Biochemist: The target is a bacterial GIY-YIG nuclease family protein, or one domain of it: MSALTFGKRNRYRFMSGGTLEQWKPAGGGAIYAVTYKADAVSRPKNHTVVFFGETPDLSLQAESIRRELQKWWNENGGSNGDLFLHVHEMPGSSQFERISVQKQLISEYDPHGNN
The starting antibody Fv, with each chain numbered sequentially, is: VH: QVQLQQSGADLVRPGASVKLSCTASGFTIKGYYMHWVKQRPEQGLEWIGRILIARGDTKYAPKFQDKATLTADTSSNTAYLQLSSLTSEDTAVYYCGRIDTEFSWGQGTTLTVSS VL: DIVMTQSQKLMSTSVGDRVSITCKASQIVDNLAAWYQQKPGQSPKPLIYLADDRYTGVPDRFTGSGSGTDFTLTINNVQSDDLADYFCLQLGKYSGTFGAGTKLELK

In silico complex, binder last:
Amino acid sequence: MSALTFGKRNRYRFMSGGTLEQWKPAGGGAIYAVTYKADAVSRPKNHTVVFFGETPDLSLQAESIRRELQKWWNENGGSNGDLFLHVHEMPGSSQFERISVQKQLISEYDPHGNN
Amino acid sequence: QVQLQQSGADLVRPGASVKLSCTASGFTIKGYYMHWVKQRPEQGLEWIGRILIARGDTKYAPKFQDKATLTADTSSNTAYLQLSSLTSEDTAVYYCGRIDTEFSWGQGTTLTVSS
Amino acid sequence: DIVMTQSQKLMSTSVGDRVSITCKASQIVDNLAAWYQQKPGQSPKPLIYLADDRYTGVPDRFTGSGSGTDFTLTINNVQSDDLADYFCLQLGKYSGTFGAGTKLELK
Repeated sequence: MSALTFGKRNRYRFMSGGTLEQWKPAGGGAIYAVTYKADAVSRPKNHTVVFFGETPDLSLQAESIRRELQKWWNENGGSNGDLFLHVHEMPGSSQFERISVQKQLISEYDPHGNN
Repeated sequence: QVQLQQSGADLVRPGASVKLSCTASGFTIKGYYMHWVKQRPEQGLEWIGRILIARGDTKYAPKFQDKATLTADTSSNTAYLQLSSLTSEDTAVYYCGRIDTEFSWGQGTTLTVSS
Repeated sequence: DIVMTQSQKLMSTSVGDRVSITCKASQIVDNLAAWYQQKPGQSPKPLIYLADDRYTGVPDRFTGSGSGTDFTLTINNVQSDDLADYFCLQLGKYSGTFGAGTKLELK
């Protein structure tokens, strides 16, 4: 199973969920990262993050996440199949715990989709 | 607009049970932790517990473990607090709400336990 | 369980003063502390989350600080409208816990 690490101050392991369209969400609290490949031909393993989110239950928000991010991406010149989802599970976490992680990651990466 | 409407004031006898309600509009409670808080007259706030309906994820403060039961009904978008074996110590205002970045609380329900 | 201790139960102040209300956790809670204001007959209102972030609409004279176990709410240039009860809260993986509150009143 492939993983990415995000975070400079504290480091968090995110497991690949595949493309945004193919992703099958697990239940439970989580932080999720949405990425694309800026140079998929020359650097096929490199990901650029465009959004960090948090949720008390990822499966409950999966359809709205998929729809809203894909729409935003397409309106900015992107194509279906460009976006990938990565998950850092935080089972039993409070929202304060999750937004603390999310805010660190947003401040460190300044992802365009969090504007 | 996010709003939480709580059930009206209630007067009950010692030894009875009561079920207080909290109905949300502007968001769907299924995907959020709903919290309950007790405040006795001229006293501080006491956290009772929280519920995330979609996963049956409940947690109670130890003081309320045998006193309170949190439930909800997604079809009516309503959270419930049931209190059992009522005594004069249960006389209080009870608040329901979200404790997150969109913080929202109901107006409170006054419960009076009296012979 | 984590106990949140507000050692100052009552503080007297004057309009224009700077006051600091303290809260101590019995265990390390990182930055997972919040502050709330309550006036008589009203629901609690949020001020600060994550130790030092203001909720939208909260005046910048309210400042949160601290991490770990020691947290402080500072009110600069106190206004008469700031006279209220103030509660700290921790809400992590453990049960949520409020402090007992600090009442701010005029001298």
Where do they meet?

Structural biologist: Heavy-chain loops lie against target Pro56, Asp57 and Leu60, while CDR-H3 and the light chain surround a target helix running from Gln95 to Lys103. I mark antibody residues as heavy or light; the others are the target's. All structures and outcomes here come from comparing computer predictions, not from measurements.

Biochemist: With that Fv as the reference, what about light Leu50 to Gln and light Lys93 to Arg?

Structural biologist: The pair ranks worse. Light Leu50 rests against Phe96, Ile99 and Ser100, and the backbone of light Lys93 hydrogen-bonds to Glu97. The variant cannot be placed reliably, so I can only suspect that polar glutamine suits this greasy patch poorly.

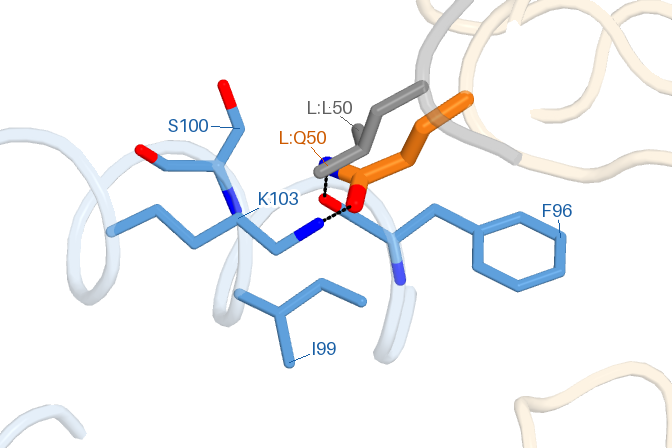
Light Leu50 to Gln near Phe96, Ile99, Ser100 and Lys103, with the old side chain gray, the new orange and the target blue. Throughout, dashed lines are the polar contacts of just the one model drawn; some don't hold up in repeat predictions, and the text doesn't count them.

Biochemist: And heavy Gly31 to Ile with light Leu91 to Asp?

Structural biologist: A large predicted gain, making this the reference. Where glycine only grazes the target, heavy Ile31 settles against Pro56, Asp57, Leu60 and Gln61. Light Asp91 largely gives up leucine's contacts with Ser94 and Phe96. Added nonpolar packing is a plausible cause, but the replacements arrive together and neighboring contacts shift too.

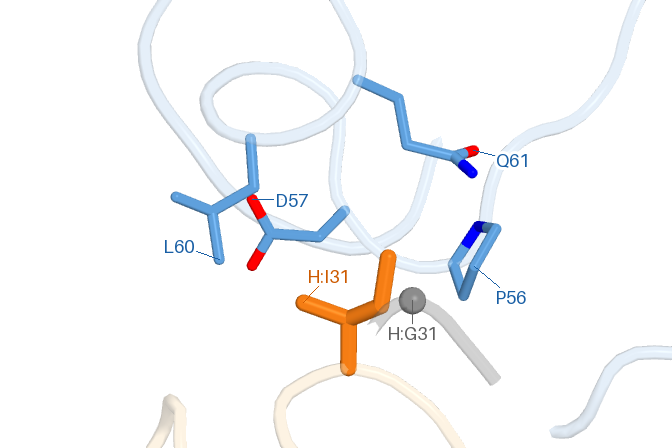
Heavy Gly31 to Ile beside Pro56, Asp57, Leu60 and Gln61.

Biochemist: What does heavy Leu52 to Lys do?

Structural biologist: It ranks better and is kept. In the reference, leucine has no lasting contact, whereas lysine hydrogen-bonds to the Pro56 backbone. That bond apparently outweighs having the like charge of Arg98 nearby.

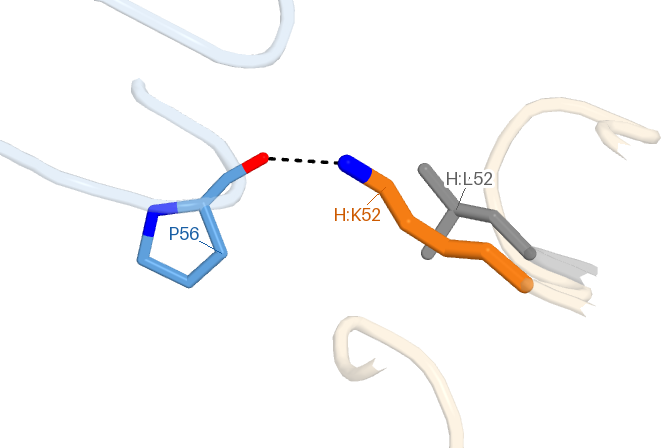
Heavy Leu52 to Lys beside Pro56.

Biochemist: Heavy Arg55 to Glu reverses a charge. How does it fare?

Structural biologist: Predicted affinity is higher, so it joins the reference. Arginine's salt bridge with Asp57 goes, as do its hydrogen bonds to Ser59 and the Gly27 backbone. Glutamate instead lies against Gly28 and bonds to the backbones of Gly29 and Gly92. Glycine leaves the backbone exposed, which probably suits a hydrogen-bond acceptor.

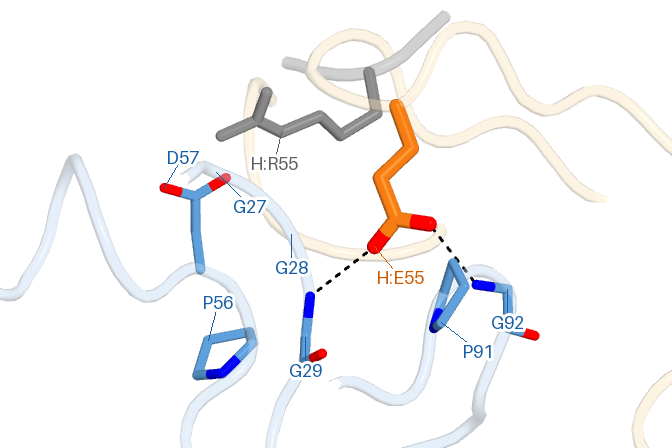
Heavy Arg55 to Glu among Gly27, Gly28, Gly29, Asp57 and Gly92.

Biochemist: What about light Tyr49 to Ile, in the framework?

Structural biologist: That is predicted to destabilize the complex. Both side chains touch Phe96, but a flat aromatic ring may fit against it more snugly than a short, branched chain.

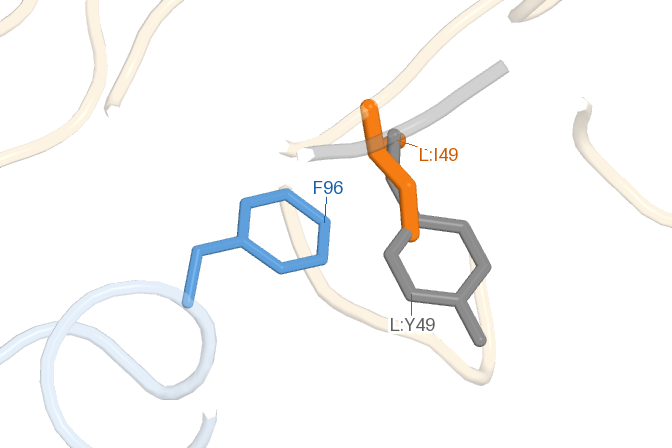
Light Tyr49 to Ile beside Phe96.

Biochemist: And light Gly92 to Lys?

Structural biologist: The ranking is about the same, and the reference stays. Lysine, like glycine, only brushes Glu97 and forms no salt bridge. A new hydrogen bond from light Asp91 to Ser94 brings no evident benefit.

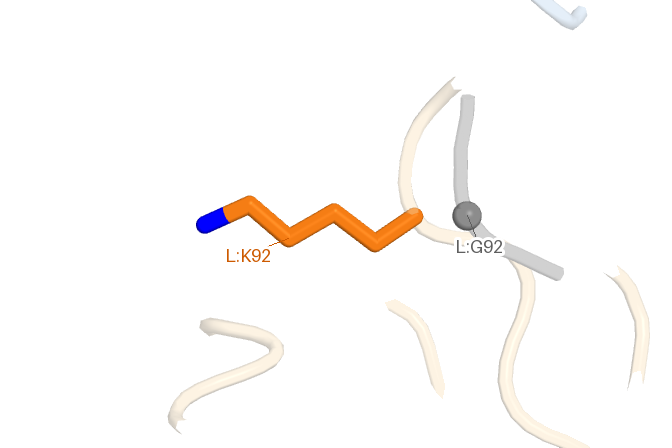
Light Gly92 to Lys, with no target residue near enough to draw.

Biochemist: In CDR-H3, what happens with heavy Thr101 to Val?

Structural biologist: Predicted affinity is essentially unchanged. Valine keeps the backbone hydrogen bond and packing with Gln95, but trades the hydroxyl's bond to that residue for contact with Phe96. The effects may cancel.

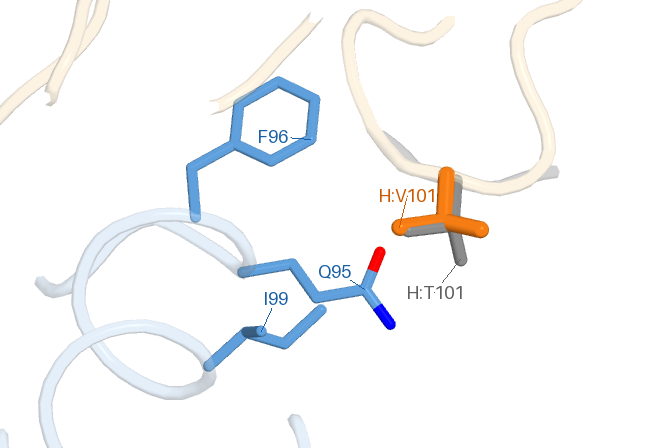
Heavy Thr101 to Val near Gln95, Phe96 and Ile99.

Biochemist: And heavy Thr101 to Ile?

Structural biologist: Again no clear gain or loss, so threonine stays. Isoleucine also lacks the hydroxyl but retains the other Gln95 contacts and reaches Ile99. The backbone bond, shared by all these variants, may be what matters.

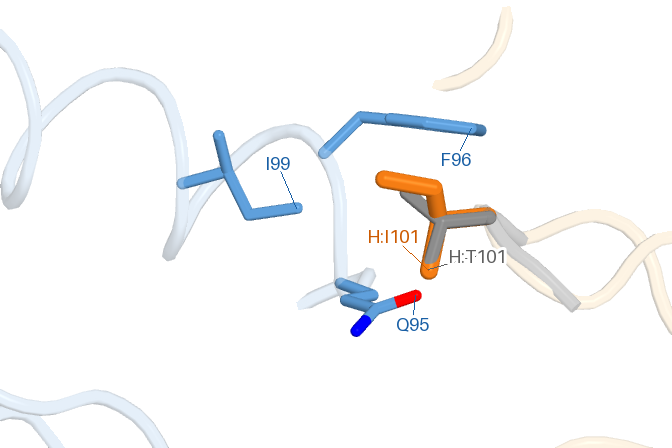
Heavy Thr101 to Ile near Gln95, Phe96 and Ile99.

Biochemist: The next step pairs light Tyr49 to Val with light Tyr55 to Asp.

Structural biologist: It ranks worse. Valine still meets Phe96, while aspartate loses light Tyr55's faint contact with it, and heavy Tyr33 loses a hydrogen bond to the Gly92 backbone. This fits a preference for aromatic rings around Phe96, though either replacement could be responsible.

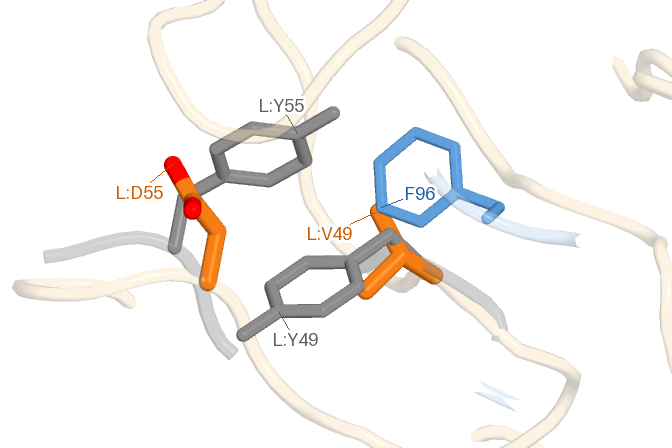
Light Tyr49 to Val and light Tyr55 to Asp near Phe96.

Biochemist: How about heavy Ile31 to Leu with light Asn31 to Asp?

Structural biologist: Predicted affinity is far lower. Leucine keeps Asp57 and Leu60 but lets go of Pro56 and Gln61, suggesting that the branch position matters. Aspartate preserves asparagine's hydrogen bond to Ser100, although its charge could also carry a cost.

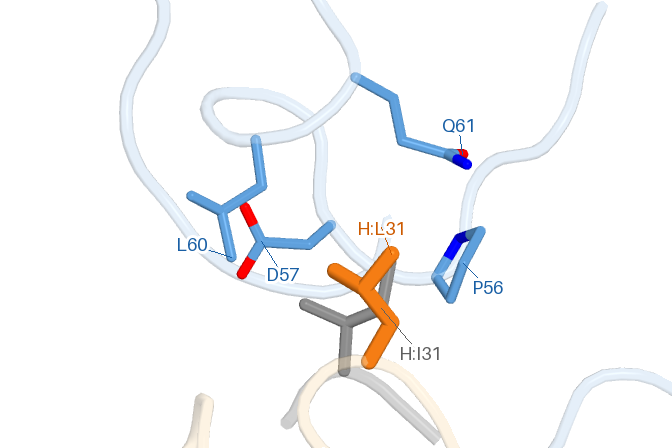
Heavy Ile31 to Leu beside Pro56, Asp57, Leu60 and Gln61.

Biochemist: And heavy Lys52 to Leu with heavy Ile99 to Val?

Structural biologist: A large predicted loss. Leucine cannot make lysine's bond to the Pro56 backbone and merely skims Gly92. Heavy residue 99 hardly reaches Phe96 either way. Since lysine already outranks leucine as a lone replacement, its removal probably explains at least part of the drop.

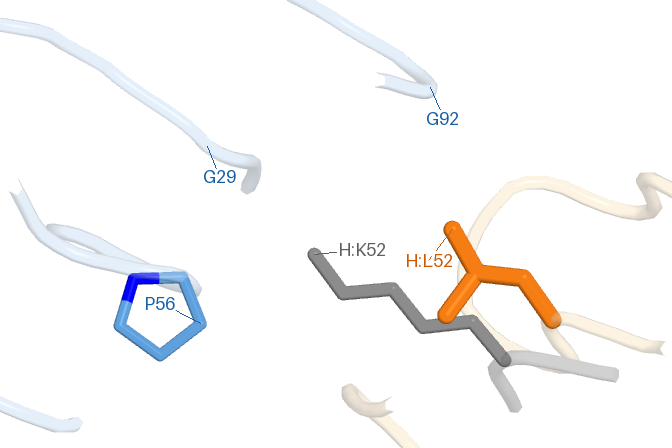
Heavy Lys52 to Leu near Gly29, Pro56 and Gly92.

Biochemist: What of heavy Tyr33 to Asp with heavy Ala54 to Val?

Structural biologist: Together they are predicted to destabilize the complex. Tyrosine lies against Gly92 and bonds to its backbone; the shorter aspartate only grazes Ser93 and Ser94. Heavy Lys52 also switches its bond from Pro56 to Ser93. Valine adds contact with Leu60, seemingly too little to compensate.

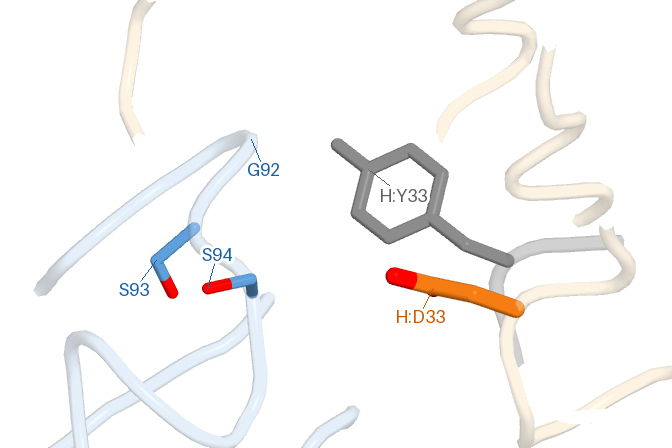
Heavy Tyr33 to Asp near Gly92, Ser93 and Ser94.

Biochemist: And light Leu32 to Gly alone?

Structural biologist: It ranks far worse. Leucine sits against Phe96 and Glu97, and without it no trustworthy pose emerges. Glycine presumably removes important packing and may loosen the loop.

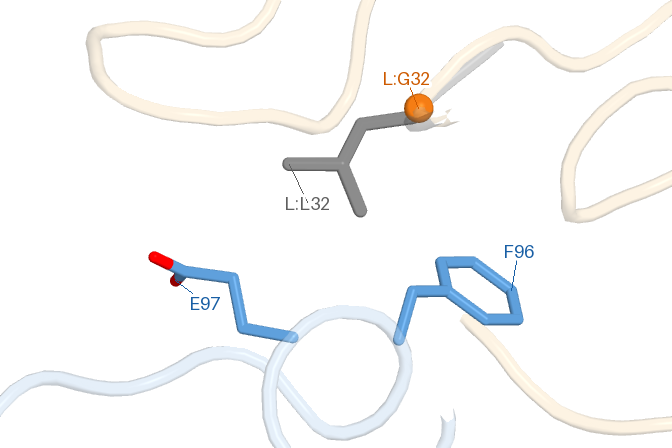
Light Leu32 to Gly near Phe96 and Glu97, with the variant overlaid on the reference pose.

Biochemist: What about heavy Phe103 to Gly with light Asn31 to Arg?

Structural biologist: The pair is predicted to stabilize the complex and becomes the reference. The contacts don't explain why. Heavy residue 103 has no persistent contact before or after, arginine drops asparagine's bond to Ser100, and heavy Ile31 loses Gln61.

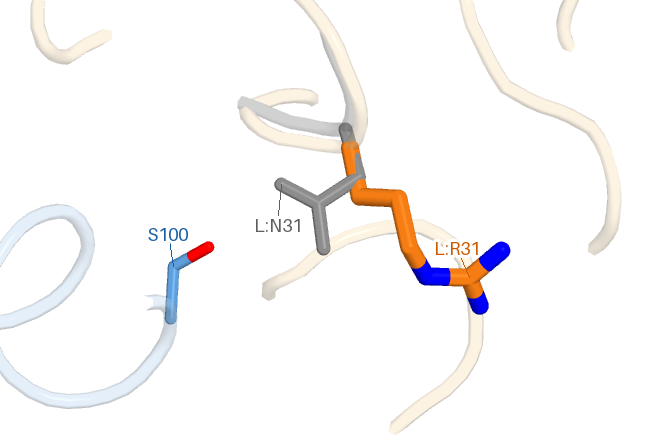
Light Asn31 to Arg near Ser100.

Biochemist: Now heavy Ile31 to Ala with heavy Lys52 to Leu?

Structural biologist: That gives much lower predicted affinity. Alanine scarcely reaches Pro56, Asp57 and Leu60, and leucine forfeits the Pro56 backbone bond. Heavy Glu55 also loses Gly92 and approaches the like charge of Asp57. These may all contribute.

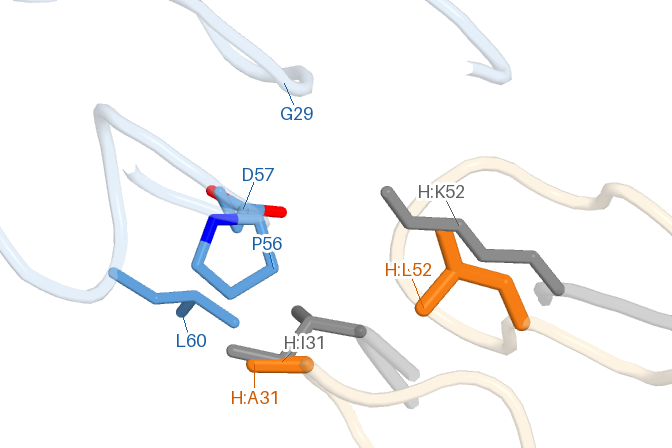
Heavy Ile31 to Ala and heavy Lys52 to Leu near Gly29, Pro56, Asp57 and Leu60.

Biochemist: And heavy Ile31 to Pro with heavy Asp57 to Arg?

Structural biologist: The outcome is a predicted loss. Of isoleucine's partners, proline keeps only Leu60. Heavy residue 57 stays at the fringe near Gly92 with either charge, so reduced packing at heavy position 31 seems the likelier cause.

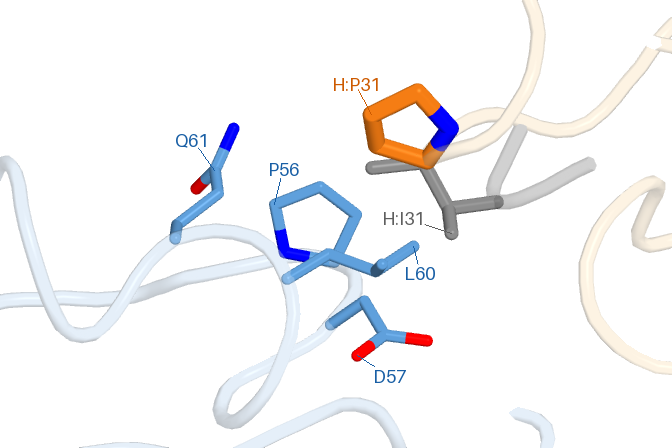
Heavy Ile31 to Pro beside Pro56, Asp57, Leu60 and Gln61.

Biochemist: What does heavy Ala54 to Gly do?

Structural biologist: It ranks worse. Alanine's faint contact with target Asp57 disappears, and heavy Tyr33 stops packing against Gly92, although heavy Lys30 and heavy Ile31 gain contacts. Glycine may make CDR-H2 too flexible, but that is conjecture.

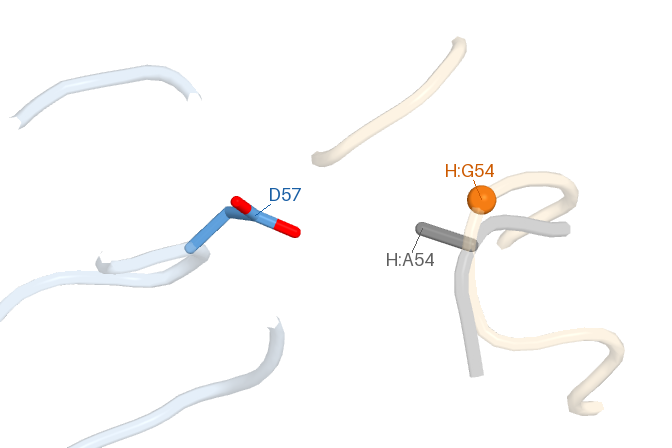
Heavy Ala54 to Gly near target Asp57.

Biochemist: Which design is best overall?

Structural biologist: The reference carrying heavy Ile31, Lys52, Glu55 and Gly103 with light Arg31 and Asp91. It ranks far better than the start, and its interface is confidently predicted: VH: QVQLQQSGADLVRPGASVKLSCTASGFTIKIYYMHWVKQRPEQGLEWIGRIKIAEGDTKYAPKFQDKATLTADTSSNTAYLQLSSLTSEDTAVYYCGRIDTEGSWGQGTTLTVSS VL: DIVMTQSQKLMSTSVGDRVSITCKASQIVDRLAAWYQQKPGQSPKPLIYLADDRYTGVPDRFTGSGSGTDFTLTINNVQSDDLADYFCLQDGKYSGTFGAGTKLELK

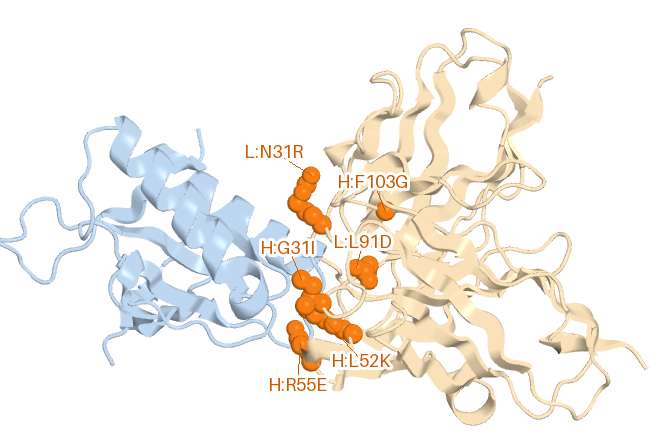
The whole final complex, with the target pale blue, the antibody pale orange and side chains differing from the start as orange spheres.

Biochemist: So what does this target want from a binder?

Structural biologist: Around Phe96, the predictions favor substantial hydrophobic side chains: light Leu32, light Leu50 and the aromatic light Tyr49, with light Asp53 forming a salt bridge to Lys103 nearby. Heavy position 101 bonds to Gln95 through its backbone and tolerates threonine, valine or isoleucine.

Against Pro56 and Leu60 they favor isoleucine at heavy position 31, though always tested alongside another replacement. The target's loop backbones appear to want hydrogen-bond partners: heavy Lys52 for Pro56, heavy Glu55 for Gly29 and Gly92, and heavy Tyr33 and heavy Arg50 for Gly92.

The predictions argue against shrinking the side chains around Phe96, leucine at heavy position 52, and glycine at heavy position 54. Nor is a salt bridge always worth keeping: at heavy position 55, they prefer bonds to the target's backbone.